User: The target is a LysR-family helix-turn-helix regulatory protein from Carnobacterium: METNDMKIFIEVAHSSSVSKTATKLGYVQSNISKRIEKIETELNCKLFLRTNKGMKLLPEGELFLTYCNEILAIMTRVNASFSMNSKILKIGATQNISHHYLSSALFSETISVYTKPIPDLISFLKQSVIDLLIINREIDDDSLKENFSFNEEICWVQSKESEFKIENHPIVINRDSECPYRKATLAYIKANQMESTRLIQVDTLDVLISMLEKENVSSILPKKILKNNDKLKKVNTTTELSPIKILGYTLVTTNQVINLDQILTIE
The starting binder is a nanobody: QLQLVESGGGLVQAGGSMRLSCAASRNIGNDMMGWHRQAPGKQRELVAKIDRRSTDYADSVKGRFTISRDNTKNTVYLQMNSLKVEDTAVYYCAAGDQYILELYWGQGTQVTVSS

Here is the predicted structure of the unmutated complex.
């Protein structure tokens, strides 16, 4: 059993899919399947159950996943011990957090930022690839602890030059069903009987912002964007939007004190 | 993948001026751009940065250096005036994607300031 087999196992566990793992890691699907079978043979137990919805992780698979993360974390610390860059704080964040709060750290000599989807970032934290995870949803995981949280004000946004009601033009949302801005959007639509309004789904923040700048569309974004983008404006509504909670997580075993004010530009 | 090529370095006497250029292989209008330098035996340090709205400078170069860009040429400049011997270093151009915060580096150009 090699460490590369463990990385493949972790990815299948998170995606629940051999085909998605093959695409993400650049392997042929049969190679992924063979490596999983090799691990199960070596451990003399099944780690996955194949279902009509994909690969389901069994209890023995959950246990093995924990050990894989621990082994890979040790390997990360080995590599770091022989590197010249041992004092860099490594932060993982999603696109909105990276763009709105961490862009000032881009050229930092003491901070490095990884912008990834949340499942990848949780894996990175458990493997010690990052030291701090900053996200916009709560995580229920005994191996992680919350270091800080704050509220992010959100608002409806349109092109500065536009004049239209939100319900009369398309709304742009993130394709990720777990995105809190998407959830706030869907809640607003239901509360205001706007179910007939067209929804456009996009994958990346840069595409979403580009559409807002150029098209007659609306989206919910952090109010902070208005300070940094003079092509956008807030749309006033009678329905108030609840703030989104931003949270910083570390491993429970982390002894490092992390000062929020030195890392983030909240205002 | 973004490629950056620096030019314009060389030897200059103290009190002189020099202009560095950094050509990018794609449009950089929405990127954060910067110049860094590394003197012999020292760590690389930020000299100047520019984004869509603002510029910022290291204290040691304020008033002497100016960063600018020409988005039609995909080029970033560093105008260095009143050069001092302590400005001697390899100067690196850097670009950062402001959404995912990826960094790209040039190969560097030597600036030597003689007394």
How does it sit?

Advisor: The structures and binding effects discussed here are all computed, not measured. Numbering runs sequentially along each chain.

Target Phe107, on a helix, is surrounded by the binder's Met32 (CDR1), His36 and Leu46 (framework), Lys49 (CDR2), and Ala94 and Leu103 (CDR3). CDR3 also spreads across target Leu106, His99 and Thr115, while CDR2 reaches target Asn228. This design is our first reference.

User: Binder Arg53 hydrogen-bonds to the target's Asn228 backbone, and Tyr99 rests against target His99, Leu205 and Asp206. Is binding gained or reduced with isoleucine in place of Arg53 and serine in place of Tyr99?

Advisor: Greatly reduced, the prediction says, and no reliable pose emerges. Losing both a hydrogen bond and a broad aromatic surface probably explains it.

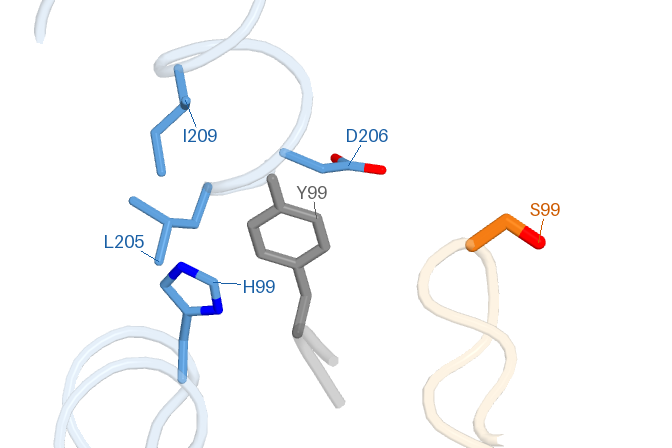
Serine in place of Tyr99, overlaid on the reference pose, with the old side chain gray, the new orange, and target His99, Leu205 and Asp206 blue. Dashes in these pictures mark polar contacts in a single prediction; the text counts only contacts that most of the models share.

User: Binder Gly34 grazes target Phe107, Lys49 presses against it, and Leu101 nestles among target Ser98, Leu102, Ser103, Leu106 and Val113. Would phenylalanine in place of Gly34, asparagine in place of Lys49 and isoleucine in place of Leu101 bind weaker or stronger?

Advisor: Much weaker is the expectation. The binder can't be placed confidently, so crowding of target Phe107 by the added ring is only a guess.

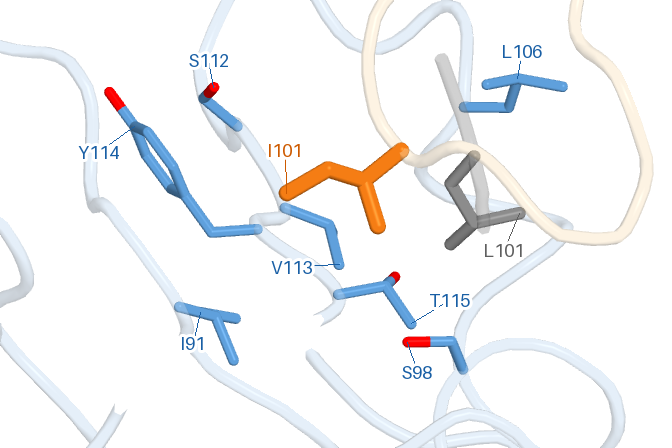
Isoleucine in place of Leu101, overlaid near target Ser98, Leu106 and Val113.

User: Binder Met32 touches target Leu106 and Phe107, while Ile100 touches target Gln95 and Thr115, bonding to the latter through its backbone. What happens to affinity with tryptophan in place of Met32 and tyrosine in place of Ile100?

Advisor: Predicted affinity falls sharply, leaving no trustworthy contacts to inspect. Either ring may be too bulky for its site.

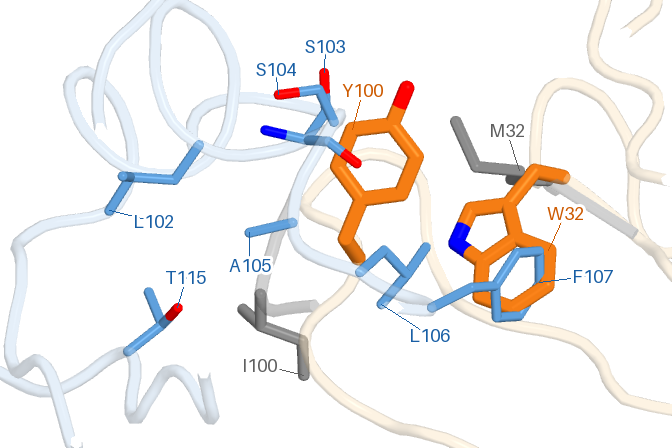
Tyrosine in place of Ile100 and tryptophan in place of Met32, overlaid near target Leu106, Phe107 and Thr115.

User: Back at the binder residues facing target Asn228, His99 and Leu102, I'm worried that serine in place of Arg53, leucine in place of Tyr99 and methionine in place of Leu101 might wreck binding. Should I be?

Advisor: Yes, binding is predicted to worsen. Ser53 loses contact, Met101 gives up target Leu102, and binder Ile100 leaves target Thr115. Those losses seem to outweigh gains such as Leu99 reaching target Ile209 and binder Arg52 taking over the bond to Asn228.

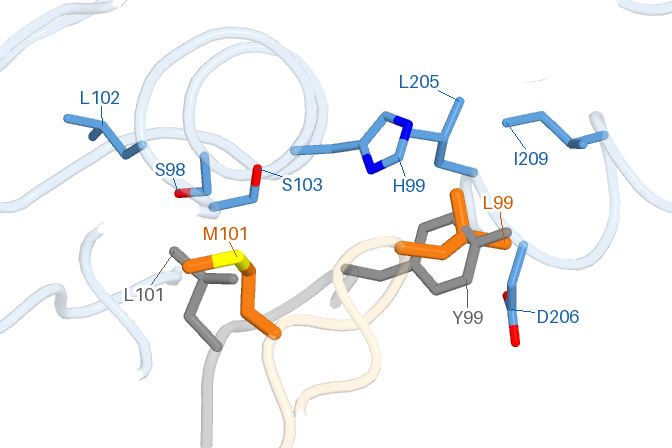
Methionine in place of Leu101 and leucine in place of Tyr99, with target His99, Leu102 and Ile209.

User: Binder Arg52 sits near the like-charged target Lys231, Gly96 skims target Leu106 and Phe107, and Ile100 holds target Thr115. Is binding gained or reduced with phenylalanine in place of Arg52, glutamate in place of Gly96 and threonine in place of Ile100?

Advisor: Heavily reduced, as modelled, with no dependable pose. One plausible cost is burying glutamate's charge against a hydrophobic patch.

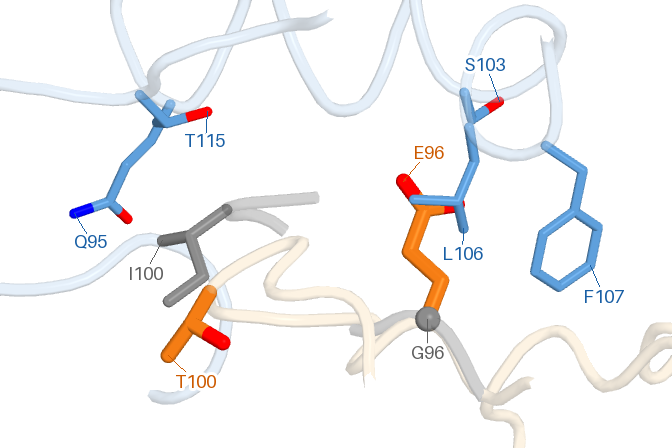
Threonine in place of Ile100 and glutamate in place of Gly96, overlaid near target Leu106, Phe107 and Thr115.

User: Binder Ala94 meets target Phe107, Gln98 meets target His99, and Leu103 covers target Leu106 and Phe107. Would valine in place of Ala94, serine in place of Gln98 and isoleucine in place of Leu103 be weaker or stronger?

Advisor: Far weaker, by prediction, and the placement is uncertain. Valine may not fit where alanine does, though this step can't separate the mutations.

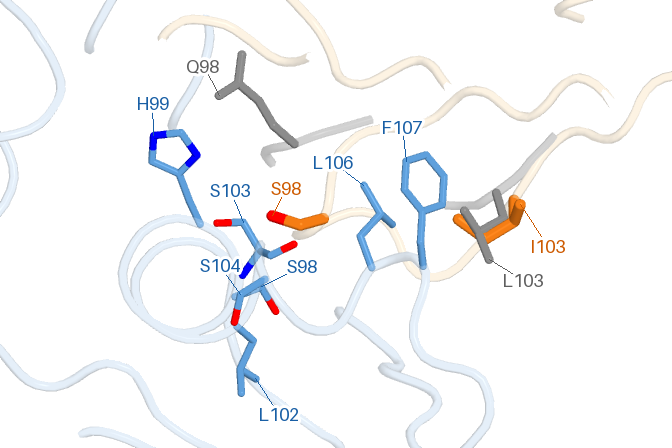
Serine in place of Gln98 and isoleucine in place of Leu103, overlaid near target His99, Leu106 and Phe107.

User: What happens to affinity with lysine in place of Gln98, beside target His99, and isoleucine in place of Leu103, over target Leu106 and Phe107?

Advisor: Computed affinity rises, making this the new reference. Lys98 keeps the backbone hydrogen bond to His99 and now leans on target Ser103, which may be the benefit. Binder Ile103 retains both hydrophobic contacts, suggesting the previous step's trouble lies with its valine or serine.

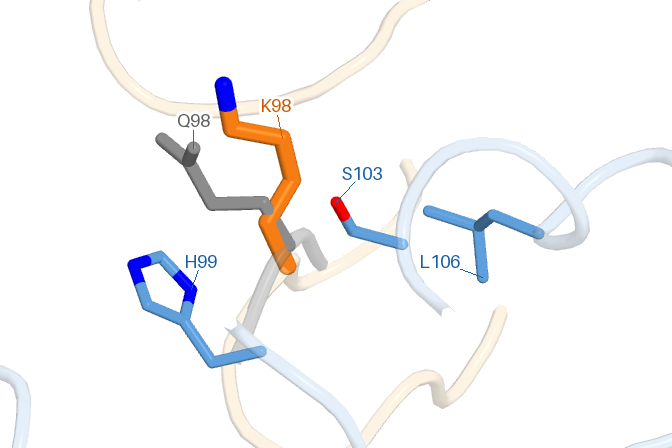
Lysine in place of Gln98, with target His99, Ser103 and Leu106.

User: Binder Met32 still spans target Leu106 and Phe107, while Ser54 in CDR2 has no lasting partner. Should I worry about leucine in place of Met32 and threonine in place of Ser54?

Advisor: Yes, weaker binding is expected. Leu32 keeps only Phe107, Thr54 finds no partner, and binder Ile100 releases target Thr115. Thinner packing may be responsible in this particular background.

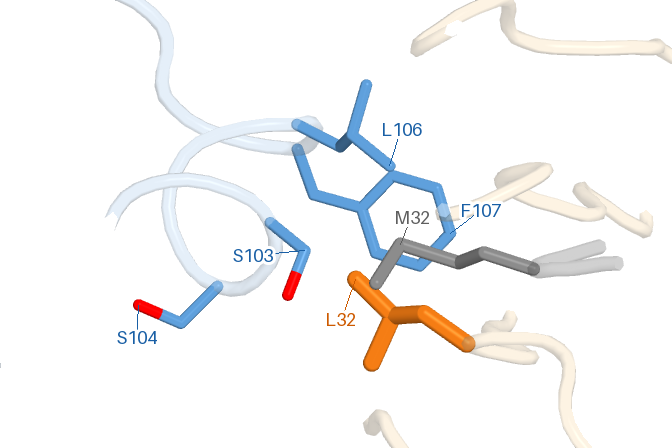
Leucine in place of Met32, with target Leu106 and Phe107.

User: Binder Lys98 contacts target His99 and Ser103, Tyr99 lies against the target patch around Leu205, and Ile100 holds target Thr115. Is binding gained or reduced with leucine in place of Lys98, lysine in place of Tyr99 and threonine in place of Ile100?

Advisor: Steeply reduced in the prediction, without a credible pose. A flexible, charged lysine is probably a poor substitute for a ring on that partly hydrophobic patch.

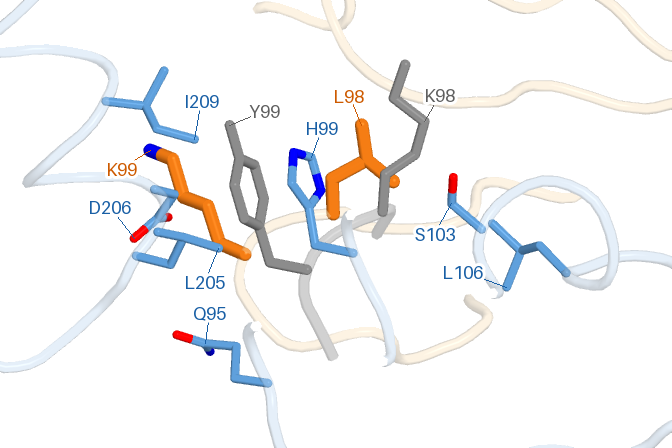
Lysine in place of Tyr99 and leucine in place of Lys98, overlaid near target His99, Ser103 and Leu205.

User: Binder Gly96 brushes target Leu106 and Phe107, and Asp97 just reaches that leucine. Would aspartate in place of Gly96 and alanine in place of Asp97 bind weaker or stronger?

Advisor: Much weaker, as computed, with no convincing arrangement. This echoes the glutamate variant and suggests acids suit position 96 poorly, although neither is tested alone.

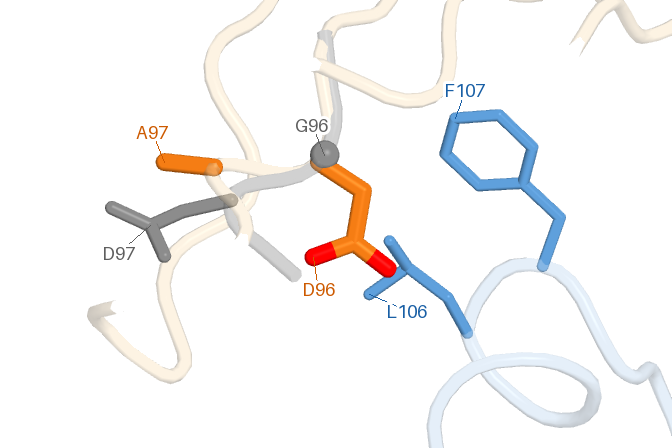
Aspartate in place of Gly96 and alanine in place of Asp97, overlaid near target Leu106 and Phe107.

User: In the reference, Met32 covers target Leu106 and Phe107, Arg52 bonds to the target's Asn228 backbone, and Ser54 is free. What happens to affinity with isoleucine in place of Met32, glycine in place of Arg52 and threonine in place of Ser54?

Advisor: Modelled affinity falls. Ile32 trades target Leu106 for Ser103, Gly52 and Thr54 make no stable contact, and CDR3 loses target Thr115 and Leu102. The missing hydrogen bonds probably contribute.

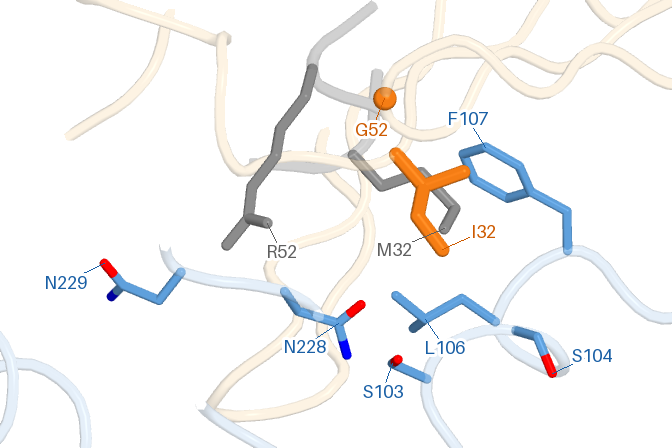
Isoleucine in place of Met32 and glycine in place of Arg52, with target Ser103, Phe107 and Asn228.

User: Binder Asn30, in CDR1, and Ser54 lack steady partners, and Gly96 hardly reaches target Leu106 and Phe107. Could lysine in place of Asn30, threonine in place of Ser54 and valine in place of Gly96 wreck binding?

Advisor: No, they are predicted to enhance it, and all three join the reference. Val96 sits against target Ser103, Leu106 and Phe107, while binder Met32 shifts off Leu106. Lys30 forms a salt bridge with target Asp206, and framework Arg44 forms one with target Glu109. Thr54 only brushes target Lys227 and Asn228. Filling a hydrophobic gap and pairing charges could both help.

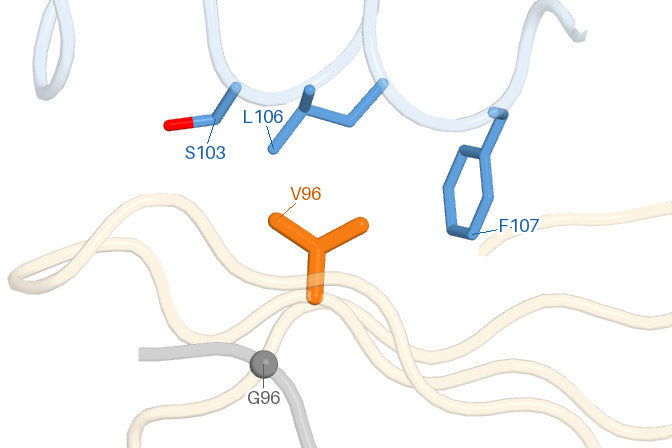
Valine in place of Gly96, with target Ser103, Leu106 and Phe107.

User: Binder Met32 now touches target Ser103, Ser104 and Phe107, Met33 grazes that phenylalanine, and Tyr99 meets target His99, Leu205, Asp206 and Ile209. Is binding gained or reduced with leucine in place of Met32, isoleucine in place of Met33 and phenylalanine in place of Tyr99?

Advisor: Gained, by prediction, so this becomes the reference. All three keep the same partners, so the contacts don't explain why. Tyrosine's hydroxyl appears dispensable, and leucine may now be acceptable because binder Val96 covers target Leu106.

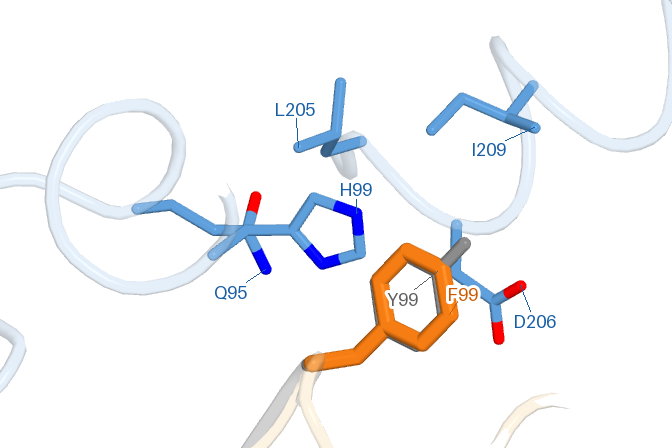
Phenylalanine in place of Tyr99, with target His99, Leu205, Asp206 and Ile209.

User: Here binder Asp51 hydrogen-bonds to target Asn228, Arg52 forms a salt bridge with target Glu213, and Leu101 touches target Ser98, Leu106 and Val113. What happens to affinity with methionine in place of Asp51, glutamine in place of Arg52 and phenylalanine in place of Leu101?

Advisor: Predicted affinity drops a long way. Phe101 adds target Leu102 and Ser103, but binder positions 51 and 54 lose their hydrogen bonds to Asn228. Gln52 bonds to that residue's backbone and gives up the salt bridge, though binder Lys30 picks up Glu213. The disrupted polar network may be the cause, or the larger ring may fit poorly.

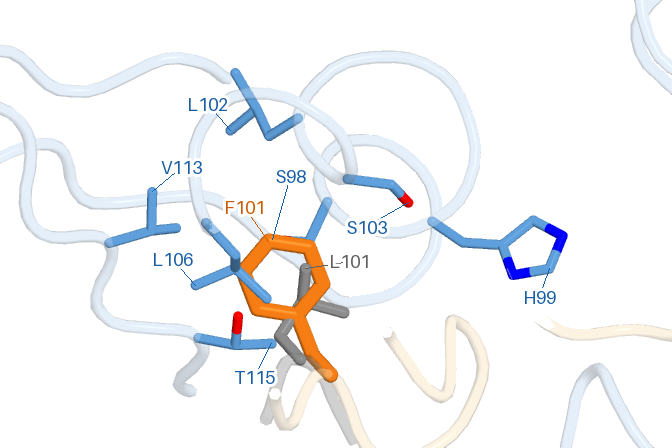
Phenylalanine in place of Leu101, with target Ser98, Leu102, Leu106 and Val113.

User: Which design comes out best?

Advisor: The reference from step thirteen, predicted to bind far better than the start: QLQLVESGGGLVQAGGSMRLSCAASRNIGKDLIGWHRQAPGKQRELVAKIDRRTTDYADSVKGRFTISRDNTKNTVYLQMNSLKVEDTAVYYCAAVDKFILEIYWGQGTQVTVSS
It carries Lys30, Leu32, Ile33, Thr54, Val96, Lys98, Phe99 and Ile103.

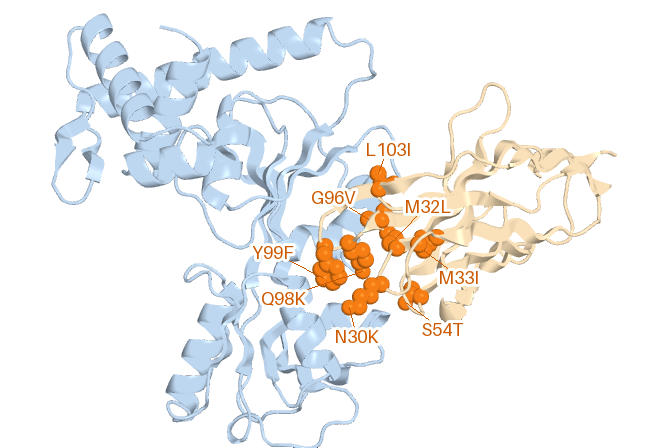
The whole final complex, with the target pale blue, the binder pale orange and side chains that differ from the start as orange spheres.

User: What does this target want from a binder?

Advisor: The predictions favor modestly sized hydrophobic side chains around target Leu106 and Phe107: binder Leu32, Ala94, Val96, Leu101 and Ile103, backed by His36, Leu46 and Lys49. They favor an aromatic ring at binder position 99 against target Leu205 and Ile209, with Lys98 bonding through its backbone to target His99. At the edges, they favor polar partners: binder Asp51 and Thr54 for target Asn228, Arg52 for target Glu213, and Arg44 for target Glu109.

They disfavor designs with acids at binder position 96, large rings at 32, 34, 100 or 101, no ring at 99, or fewer polar contacts from CDR2. Since every step combines mutations, each single-position preference remains an inference.